# Tuning a nanobody against a fibronectin type III domain of collagen VII

The target is a fibronectin type III domain from the human collagen alpha-1(VII) chain. The site lies along the edge of its beta sandwich, where the strand nearest the C-terminus offers both backbone and side chains to a binder, here a 125-residue nanobody.

Target sequence: PVTDLQATELPGQRVRVSWSPVPGATQYRIIVRSTQGVERTLVLPGSQTAFDLDDVQAGLSYTVRVSARVGPREGSASVLTVRREPET

Starting nanobody: QVQLVESGGGSVQAGGSLRLSCAASGQTSSINVLGWFRQAPGKEREGVAALLPDLGETYYADSVKGRFTVSLDNAKNTVYLQMNSLKPEDTALYYCAASRLTIVNIMDPNSYDYWGQGTQVTVSA

Predicted complex (target, then binder):
Amino acid sequence: PVTDLQATELPGQRVRVSWSPVPGATQYRIIVRSTQGVERTLVLPGSQTAFDLDDVQAGLSYTVRVSARVGPREGSASVLTVRREPET
Amino acid sequence: QVQLVESGGGSVQAGGSLRLSCAASGQTSSINVLGWFRQAPGKEREGVAALLPDLGETYYADSVKGRFTVSLDNAKNTVYLQMNSLKPEDTALYYCAASRLTIVNIMDPNSYDYWGQGTQVTVSA
Repeated sequence: PVTDLQATELPGQRVRVSWSPVPGATQYRIIVRSTQGVERTLVLPGSQTAFDLDDVQAGLSYTVRVSARVGPREGSASVLTVRREPET
Repeated sequence: QVQLVESGGGSVQAGGSLRLSCAASGQTSSINVLGWFRQAPGKEREGVAALLPDLGETYYADSVKGRFTVSLDNAKNTVYLQMNSLKPEDTALYYCAASRLTIVNIMDPNSYDYWGQGTQVTVSA
């Protein structure tokens, strides 16, 4: 599984997600789901260990699942949750 | 603040079952993730199961998947961990945890800001 999965909030309703490189990884699969039910899948090259999640709406909950592929094998996903407080 | 009180631990023979309870009180409406963790002697605290109230999703460590089930009774603000097919390696102090943080790595104990005192589970061969 992916280790050190973490995130930081960025300006403009964005969140930067990052993790430690997995030895031998050829790809990373990213699945993003929200309380509005829309699921998005991204596939990143094994050299990329971060991405920015855009349009993170306040008041919604998001899950970000990251798994690594080493050749034909895919490891277990690591999961972050994100929930931004509504602005007042 | 949030208070968490675990119960239901005990001793059981391998293959047996136990159900742990975690009663939550205080400002429970702001909880983003509920988790169960365990710590065996000489080992680091590890994530066992997590439940996300807003999404209704549950997640499990690979070592317990298919044997443990986490659930939430919203009326009682109580989280349960049903543990079936217990093995001696499941012996540990089990903790209930909650997080109100914006960003939560669901199996990382450092992502949780409220903890119970723990309940001991002992599984004999």

Every structure and binding outcome here comes from computation, with nothing measured in an assay. Numbering runs sequentially along each chain, without an antibody scheme.

Initially, the nanobody's CDR3 pairs with the target strand from Val79 to Arg83, CDR2 covers the neighbouring surface around Thr35 and Ser61, and CDR1 touches Thr81 and Arg83. Each mutant is built on the best design so far and compared with it.

## Along the Val79 to Arg83 strand

Y59P replaces a CDR2 tyrosine resting on target Val79. The substitution is predicted to reduce affinity sharply, and no reliable complex emerges. Proline lacks a backbone NH and restricts the chain, so it probably distorts the nanobody strand here.

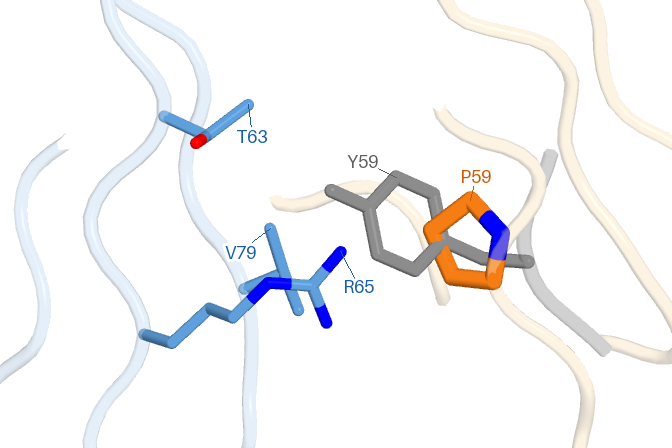
Y59P beside target Thr63, Arg65 and Val79, with the old side chain gray, the new one orange and target residues blue, as in all close-ups. Here and below, any dashes link polar atoms that lie close in one sampled model; the text goes by what most predictions agree on, which may be fewer bonds.

I106L alters a CDR3 isoleucine that touches target Val79 and shares a backbone hydrogen bond with it. Predicted engagement falls far below the best design so far, with no trustworthy binding mode. Isoleucine branches at the beta carbon and favors extended backbone; leucine may hold the pairing less well.

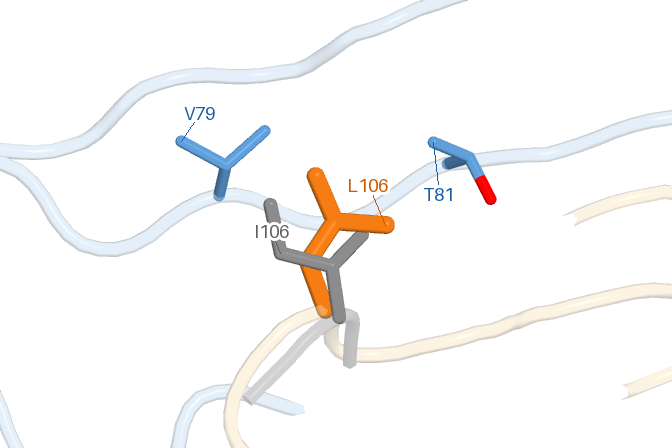
I106L with target Val79 and Thr81.

I103K changes the CDR3 residue lying against target Ala7, Thr8, Leu80 and Val82. For predicted binding, it is detrimental. Lysine keeps Ala7 and forms a salt bridge with Glu9, but leaves the other three, while nanobody Thr102 loses target Arg84. An exposed charge pair apparently cannot repay the lost hydrophobic packing.

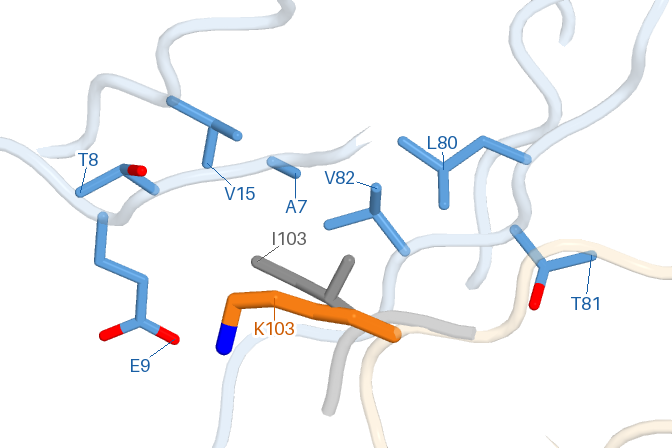
I103K among target Ala7, Thr8, Glu9, Leu80 and Val82.

V33A trims a CDR1 valine that contacts target Thr81. This mutant will presumably bind on par with the best design so far, and it is not kept. Alanine only grazes Thr81, but nanobody Val104 now packs there, which may compensate.

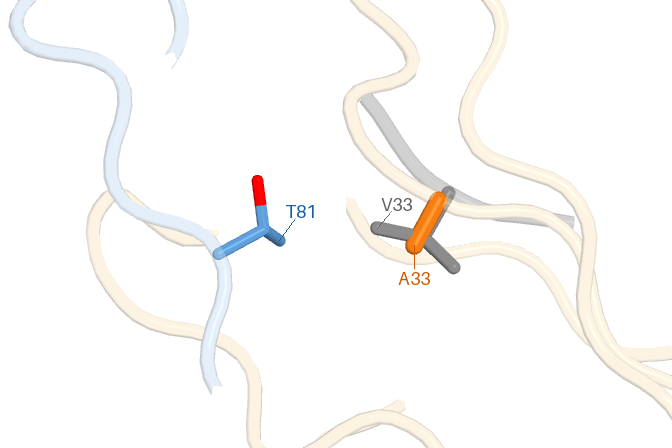
V33A next to target Thr81.

V33H, L52T and T102W come together. Nanobody Val33 and Leu52 both touch target Thr81, while Thr102 pairs with the Arg83 backbone and touches Arg84. The trio renders the binder much less potent in the prediction, leaving its placement uncertain. Crowding by histidine or tryptophan and lost leucine packing are all plausible, but cannot be separated.

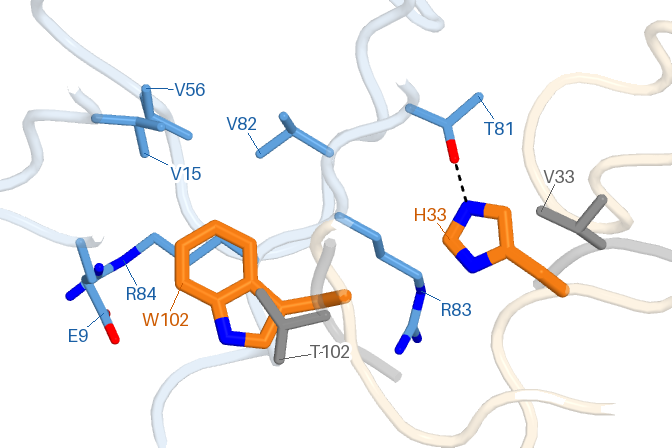
T102W and V33H near target Thr81, Val82, Arg83 and Arg84.

N105F replaces a CDR3 asparagine that hydrogen bonds to the backbone of target Leu5 and touches Leu80. Introduced into the binder, it gives a severely compromised predicted affinity and no dependable pose. A phenyl ring cannot make that hydrogen bond and may be too bulky.

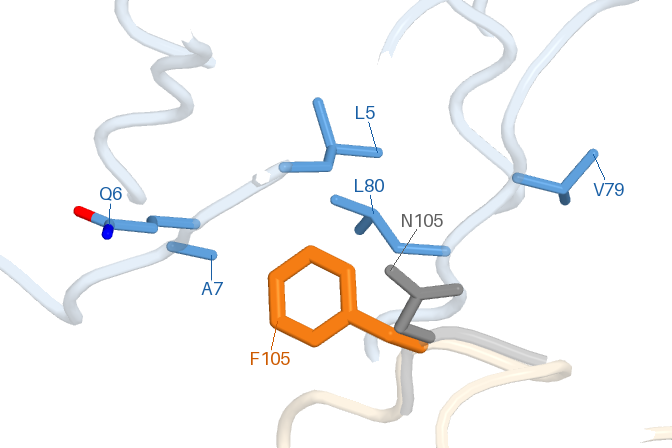
N105F with target Leu5, Gln6, Ala7 and Leu80.

## Around Ser61 and Val82

L55F enlarges a CDR2 leucine that lies on target Ser34, Thr35, Ser61 and Thr63. The substitution enhances predicted affinity and is carried forward. Phenylalanine keeps those contacts and adds Tyr62, suggesting that a flat ring covers these small side chains better. The backbones of nanobody Ser30 and Ile31 also gain hydrogen bonds to Arg83, while Val33 loses Thr81 and Thr102 loses Arg84.

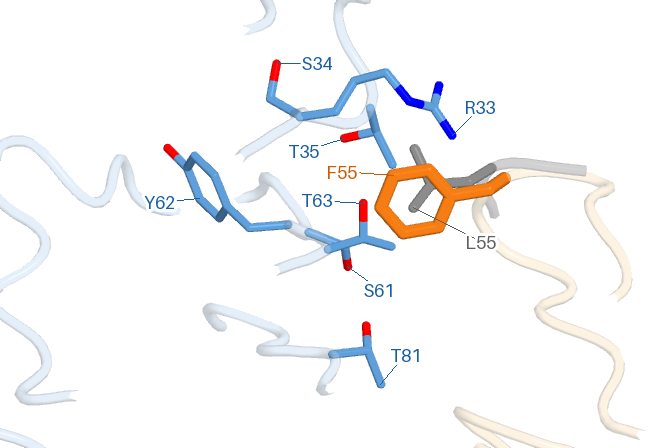
L55F over target Ser34, Thr35, Ser61, Tyr62 and Thr63.

N32F is paired with D54E. In CDR1, Asn32 touches target Arg83; in CDR2, Asp54 packs and hydrogen bonds against Ser61 and forms a salt bridge with Arg83. Modelled engagement is reduced relative to the best design so far. Phe32 spreads across Ser61, Thr81, Val82 and Arg83, but Glu54 retains only the hydrogen bond. Nanobody Arg100 gains a backbone bond to Arg83 as Ile31 loses its own. The longer acid may fit poorly, although it is not tested alone.

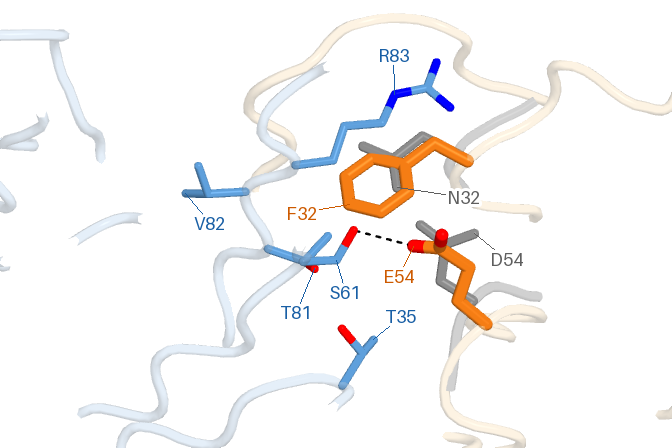
N32F and D54E around target Ser61, Thr81, Val82 and Arg83.

N32F next comes with I103M, replacing the asparagine on target Arg83 and the isoleucine now on Ala7, Leu80 and Val82. For predicted binding the pair is beneficial, and both are kept. Phe32 makes the same broad contact, and Met103 trades Leu80 for Thr8 and Val15. Nanobody Arg100 again replaces Ile31 at Arg83, and Thr102 now packs there. Wider nonpolar coverage probably explains the gain, though neither change can claim it alone. Asp54 loses its salt bridge here too, so that bridge seems dispensable.

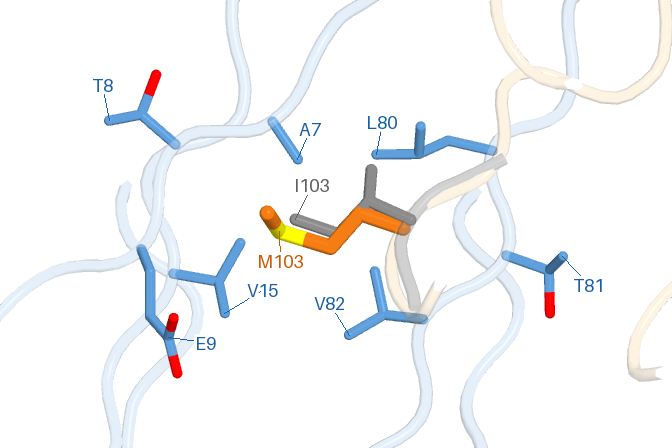
I103M among target Ala7, Thr8, Val15, Leu80 and Val82.

## The CDR2 edge and the flanking contacts

Y59E puts an acid in place of the nanobody tyrosine on target Val79. The mutant is expected to bind about as well as the best design so far, which stays unchanged. Glu59 still touches Val79, and both it and nanobody Glu57 form salt bridges with target Arg65. The cost of stripping water from these charges may cancel their benefit.

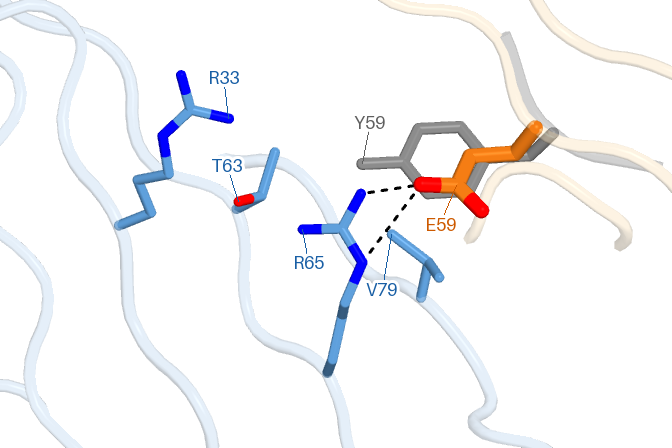
Y59E near target Arg33, Arg65 and Val79.

S30K and D54N change a CDR1 serine whose backbone bonds to target Arg83 and the aspartate against Ser61. Together they render the binder far less potent in the model. Both hydrogen bonds survive, and only the packing of residue 54 on Ser61 goes, which hardly explains the drop. Both changes make the nanobody more positive, perhaps unwelcome near Arg83.

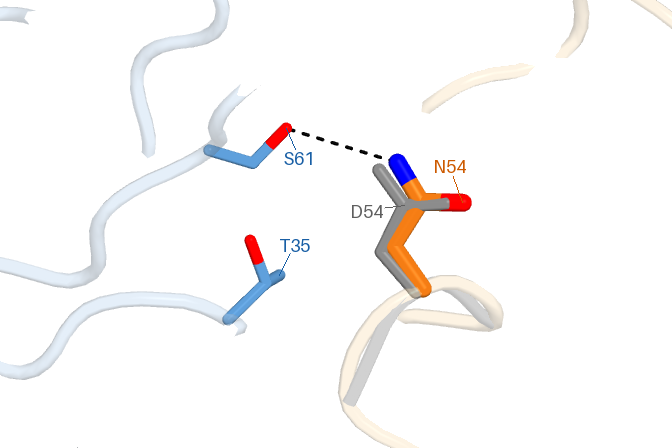
D54N beside target Thr35 and Ser61.

T28I alters a CDR1 threonine with no steady contact, while M103V shortens the methionine on target Ala7, Thr8, Val15 and Val82. The resulting predicted affinity is badly compromised. Ile28 makes no lasting contact either. Val103 touches Ala7, Leu80 and Val82 but misses Thr8 and Val15, and nanobody Asp54 stops packing on Ser61. Valine may underfill the patch, though T28I could contribute.

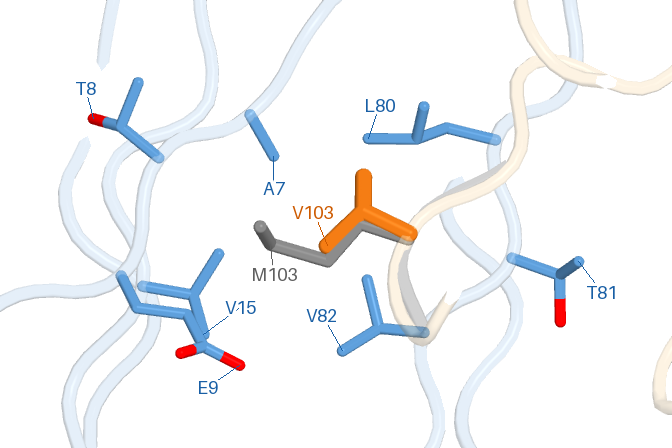
M103V with target Ala7, Thr8, Val15, Leu80 and Val82.

F32Y and N105S modify the nanobody ring on target Ser61, Thr81, Val82 and Arg83, and the asparagine bonded to Leu5. The pair greatly reduces predicted affinity. Ser105 preserves the Leu5 bond, whereas Tyr32 contacts only Arg83, now with a hydrogen bond. Nanobody Glu57 and Tyr59 gain polar contacts with Arg65, but Ser30 loses its Arg83 bond and Asp54 its Ser61 packing. The hydroxyl may displace the ring, although the serine cannot be cleared.

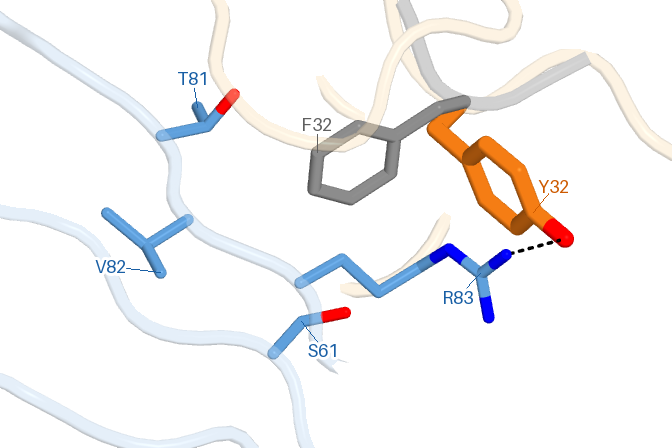
F32Y against target Ser61, Thr81, Val82 and Arg83.

E57W, R100D and L101D replace nanobody Glu57, salt-bridged to target Arg33; Arg100, backbone-bonded to Arg83; and Leu101, which only brushes Arg83. Predicted engagement is far below the best design so far, and the complex cannot be placed confidently. Losing the salt bridge or adding two adjacent acids to CDR3 could be responsible.

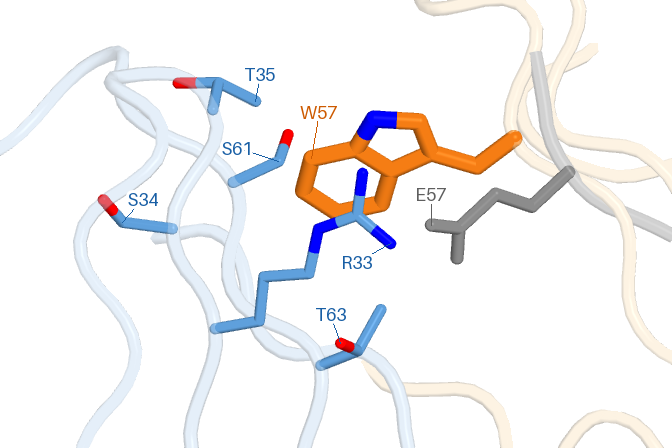
E57W near target Arg33, Ser34, Thr35 and Thr63.

## Around Thr81 and Arg83

F32L, L52R and Y59F change three packing residues of the nanobody: Phe32 on target Ser61 and Thr81 to Arg83, Leu52 on Thr81, and Tyr59 on Val79. For predicted binding the combination is highly detrimental, and it yields no convincing pose. Burying arginine beside Thr81 is one suspect and shrinking residue 32 another.

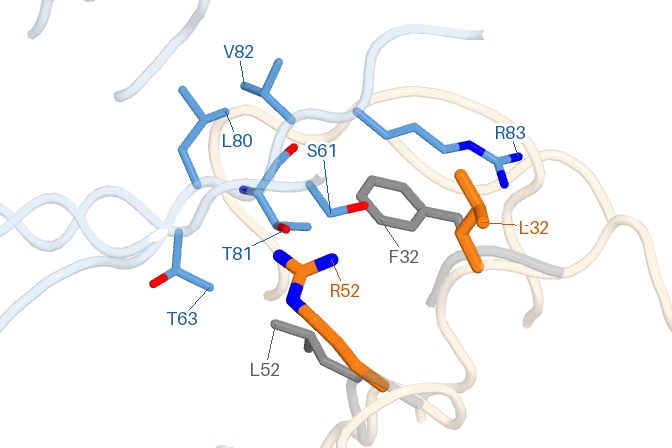
F32L and L52R, overlaid on the earlier design's pose, near target Ser61, Thr81, Val82 and Arg83.

R100D alone reverses the charge of the CDR3 residue whose backbone bonds to target Arg83. This mutant will presumably bind much more weakly than the best design so far. The backbone bond remains, but nanobody Asp54 leaves Ser61 and Thr102 stops packing on Arg83. These indirect losses suggest that arginine helps position the loops. This change could also account for the poor showing of the earlier triple mutant containing it.

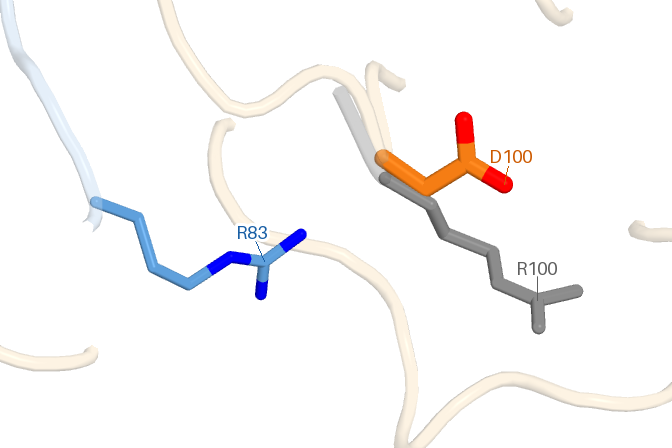
R100D beside target Arg83.

F32Q swaps the nanobody ring covering target Ser61, Thr81, Val82 and Arg83 for an amide. It renders the binder less potent in the prediction. Glutamine hydrogen bonds to Thr81 and touches both it and Arg83, but gives up Ser61 and Val82. Broad packing seems worth more here than an added polar bond.

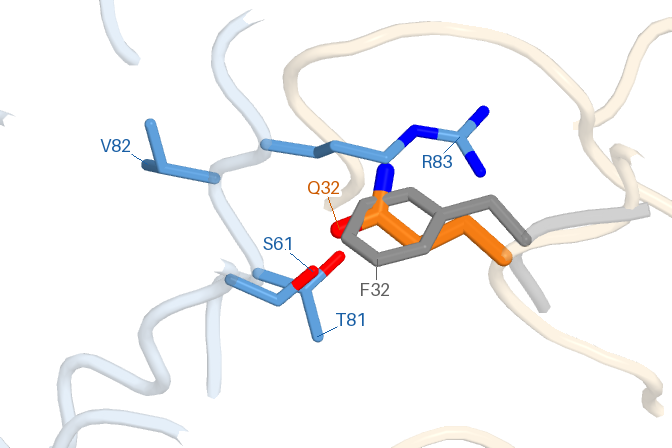
F32Q with target Ser61, Thr81, Val82 and Arg83.

L101D alone changes the CDR3 leucine that skims target Arg83. Introduced into the binder, it compromises predicted affinity. Aspartate makes equally little contact, so the interface does not explain the loss. Leucine may support the loop's own shape.

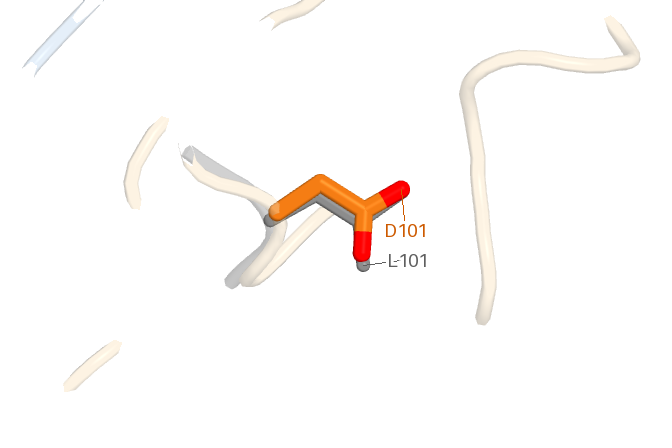
L101D, with no target residue close enough to be drawn.

Y59V, T102N and I106V arrive together. Nanobody Tyr59 and Ile106 touch target Val79, with Ile106 also pairing to its backbone, while Thr102 pairs with and packs against Arg83. The set enhances predicted affinity and is kept. All those contacts persist, Asn102 adds another hydrogen bond to Arg83, and nanobody Glu57 gains a salt bridge with Arg65. Valine preserves the beta branching at 106 that leucine lacked, which may explain its tolerance, but no single change can be credited.

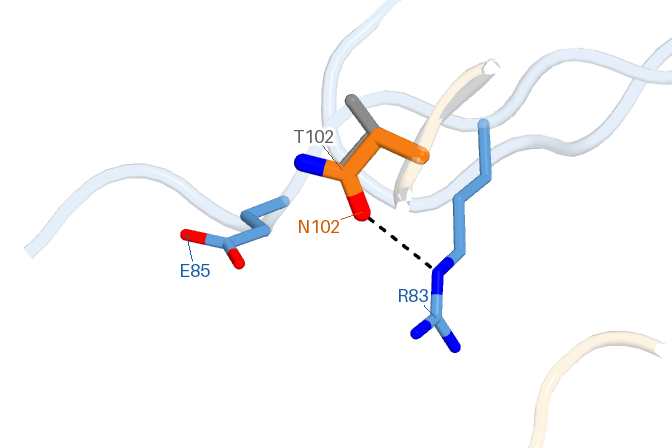
T102N next to target Arg83 and Glu85.

## The whole interface

That last mutant is the best design overall, carrying N32F, L55F, Y59V, T102N, I103M and I106V. It is predicted to bind far better than the starting nanobody, with a confidently modelled interface.

Final nanobody: QVQLVESGGGSVQAGGSLRLSCAASGQTSSIFVLGWFRQAPGKEREGVAALLPDFGETVYADSVKGRFTVSLDNAKNTVYLQMNSLKPEDTALYYCAASRLNMVNVMDPNSYDYWGQGTQVTVSA

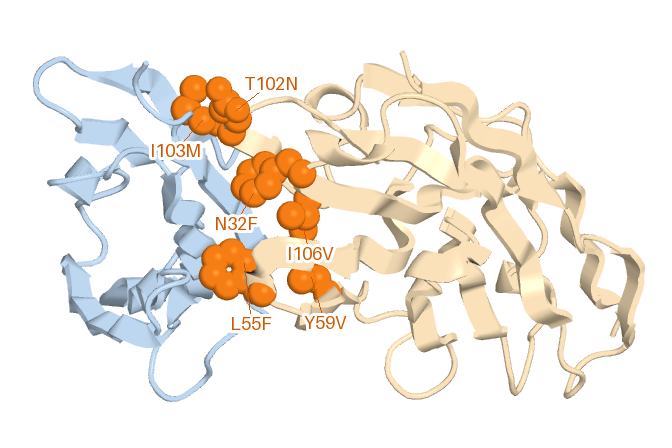
The final complex, with the target pale blue, the nanobody pale orange and side chains that differ from the start as orange spheres.

The predictions favor a CDR3 that extends the target's sheet, with nanobody residues 102, 104 and 106 pairing to the backbones of Arg83, Thr81 and Val79. They favor a beta-branched residue at 106, asparagine at 105 for the Leu5 backbone, and a small polar side chain at 102. Position 103 suits a long nonpolar residue such as methionine, reaching target Ala7, Val15 and Val82.

Beside that strand, the models favor phenylalanine at nanobody 32, across target Ser61 and Thr81 to Arg83, and at 55, over Ser34, Thr35 and Ser61 to Thr63. The best design also retains Leu52 on Thr81, Asp54 at Ser61 and Glu57 facing Arg33 and Arg65, though these are never varied alone. Nanobody 59 accepts tyrosine, glutamate or valine, and 33 tolerates alanine.

The predictions argue against proline at nanobody 59, leucine at 106, phenylalanine at 105 and aspartate at 100 or 101. They also discourage trading packing at 32 or 103 for a hydrogen bond or salt bridge.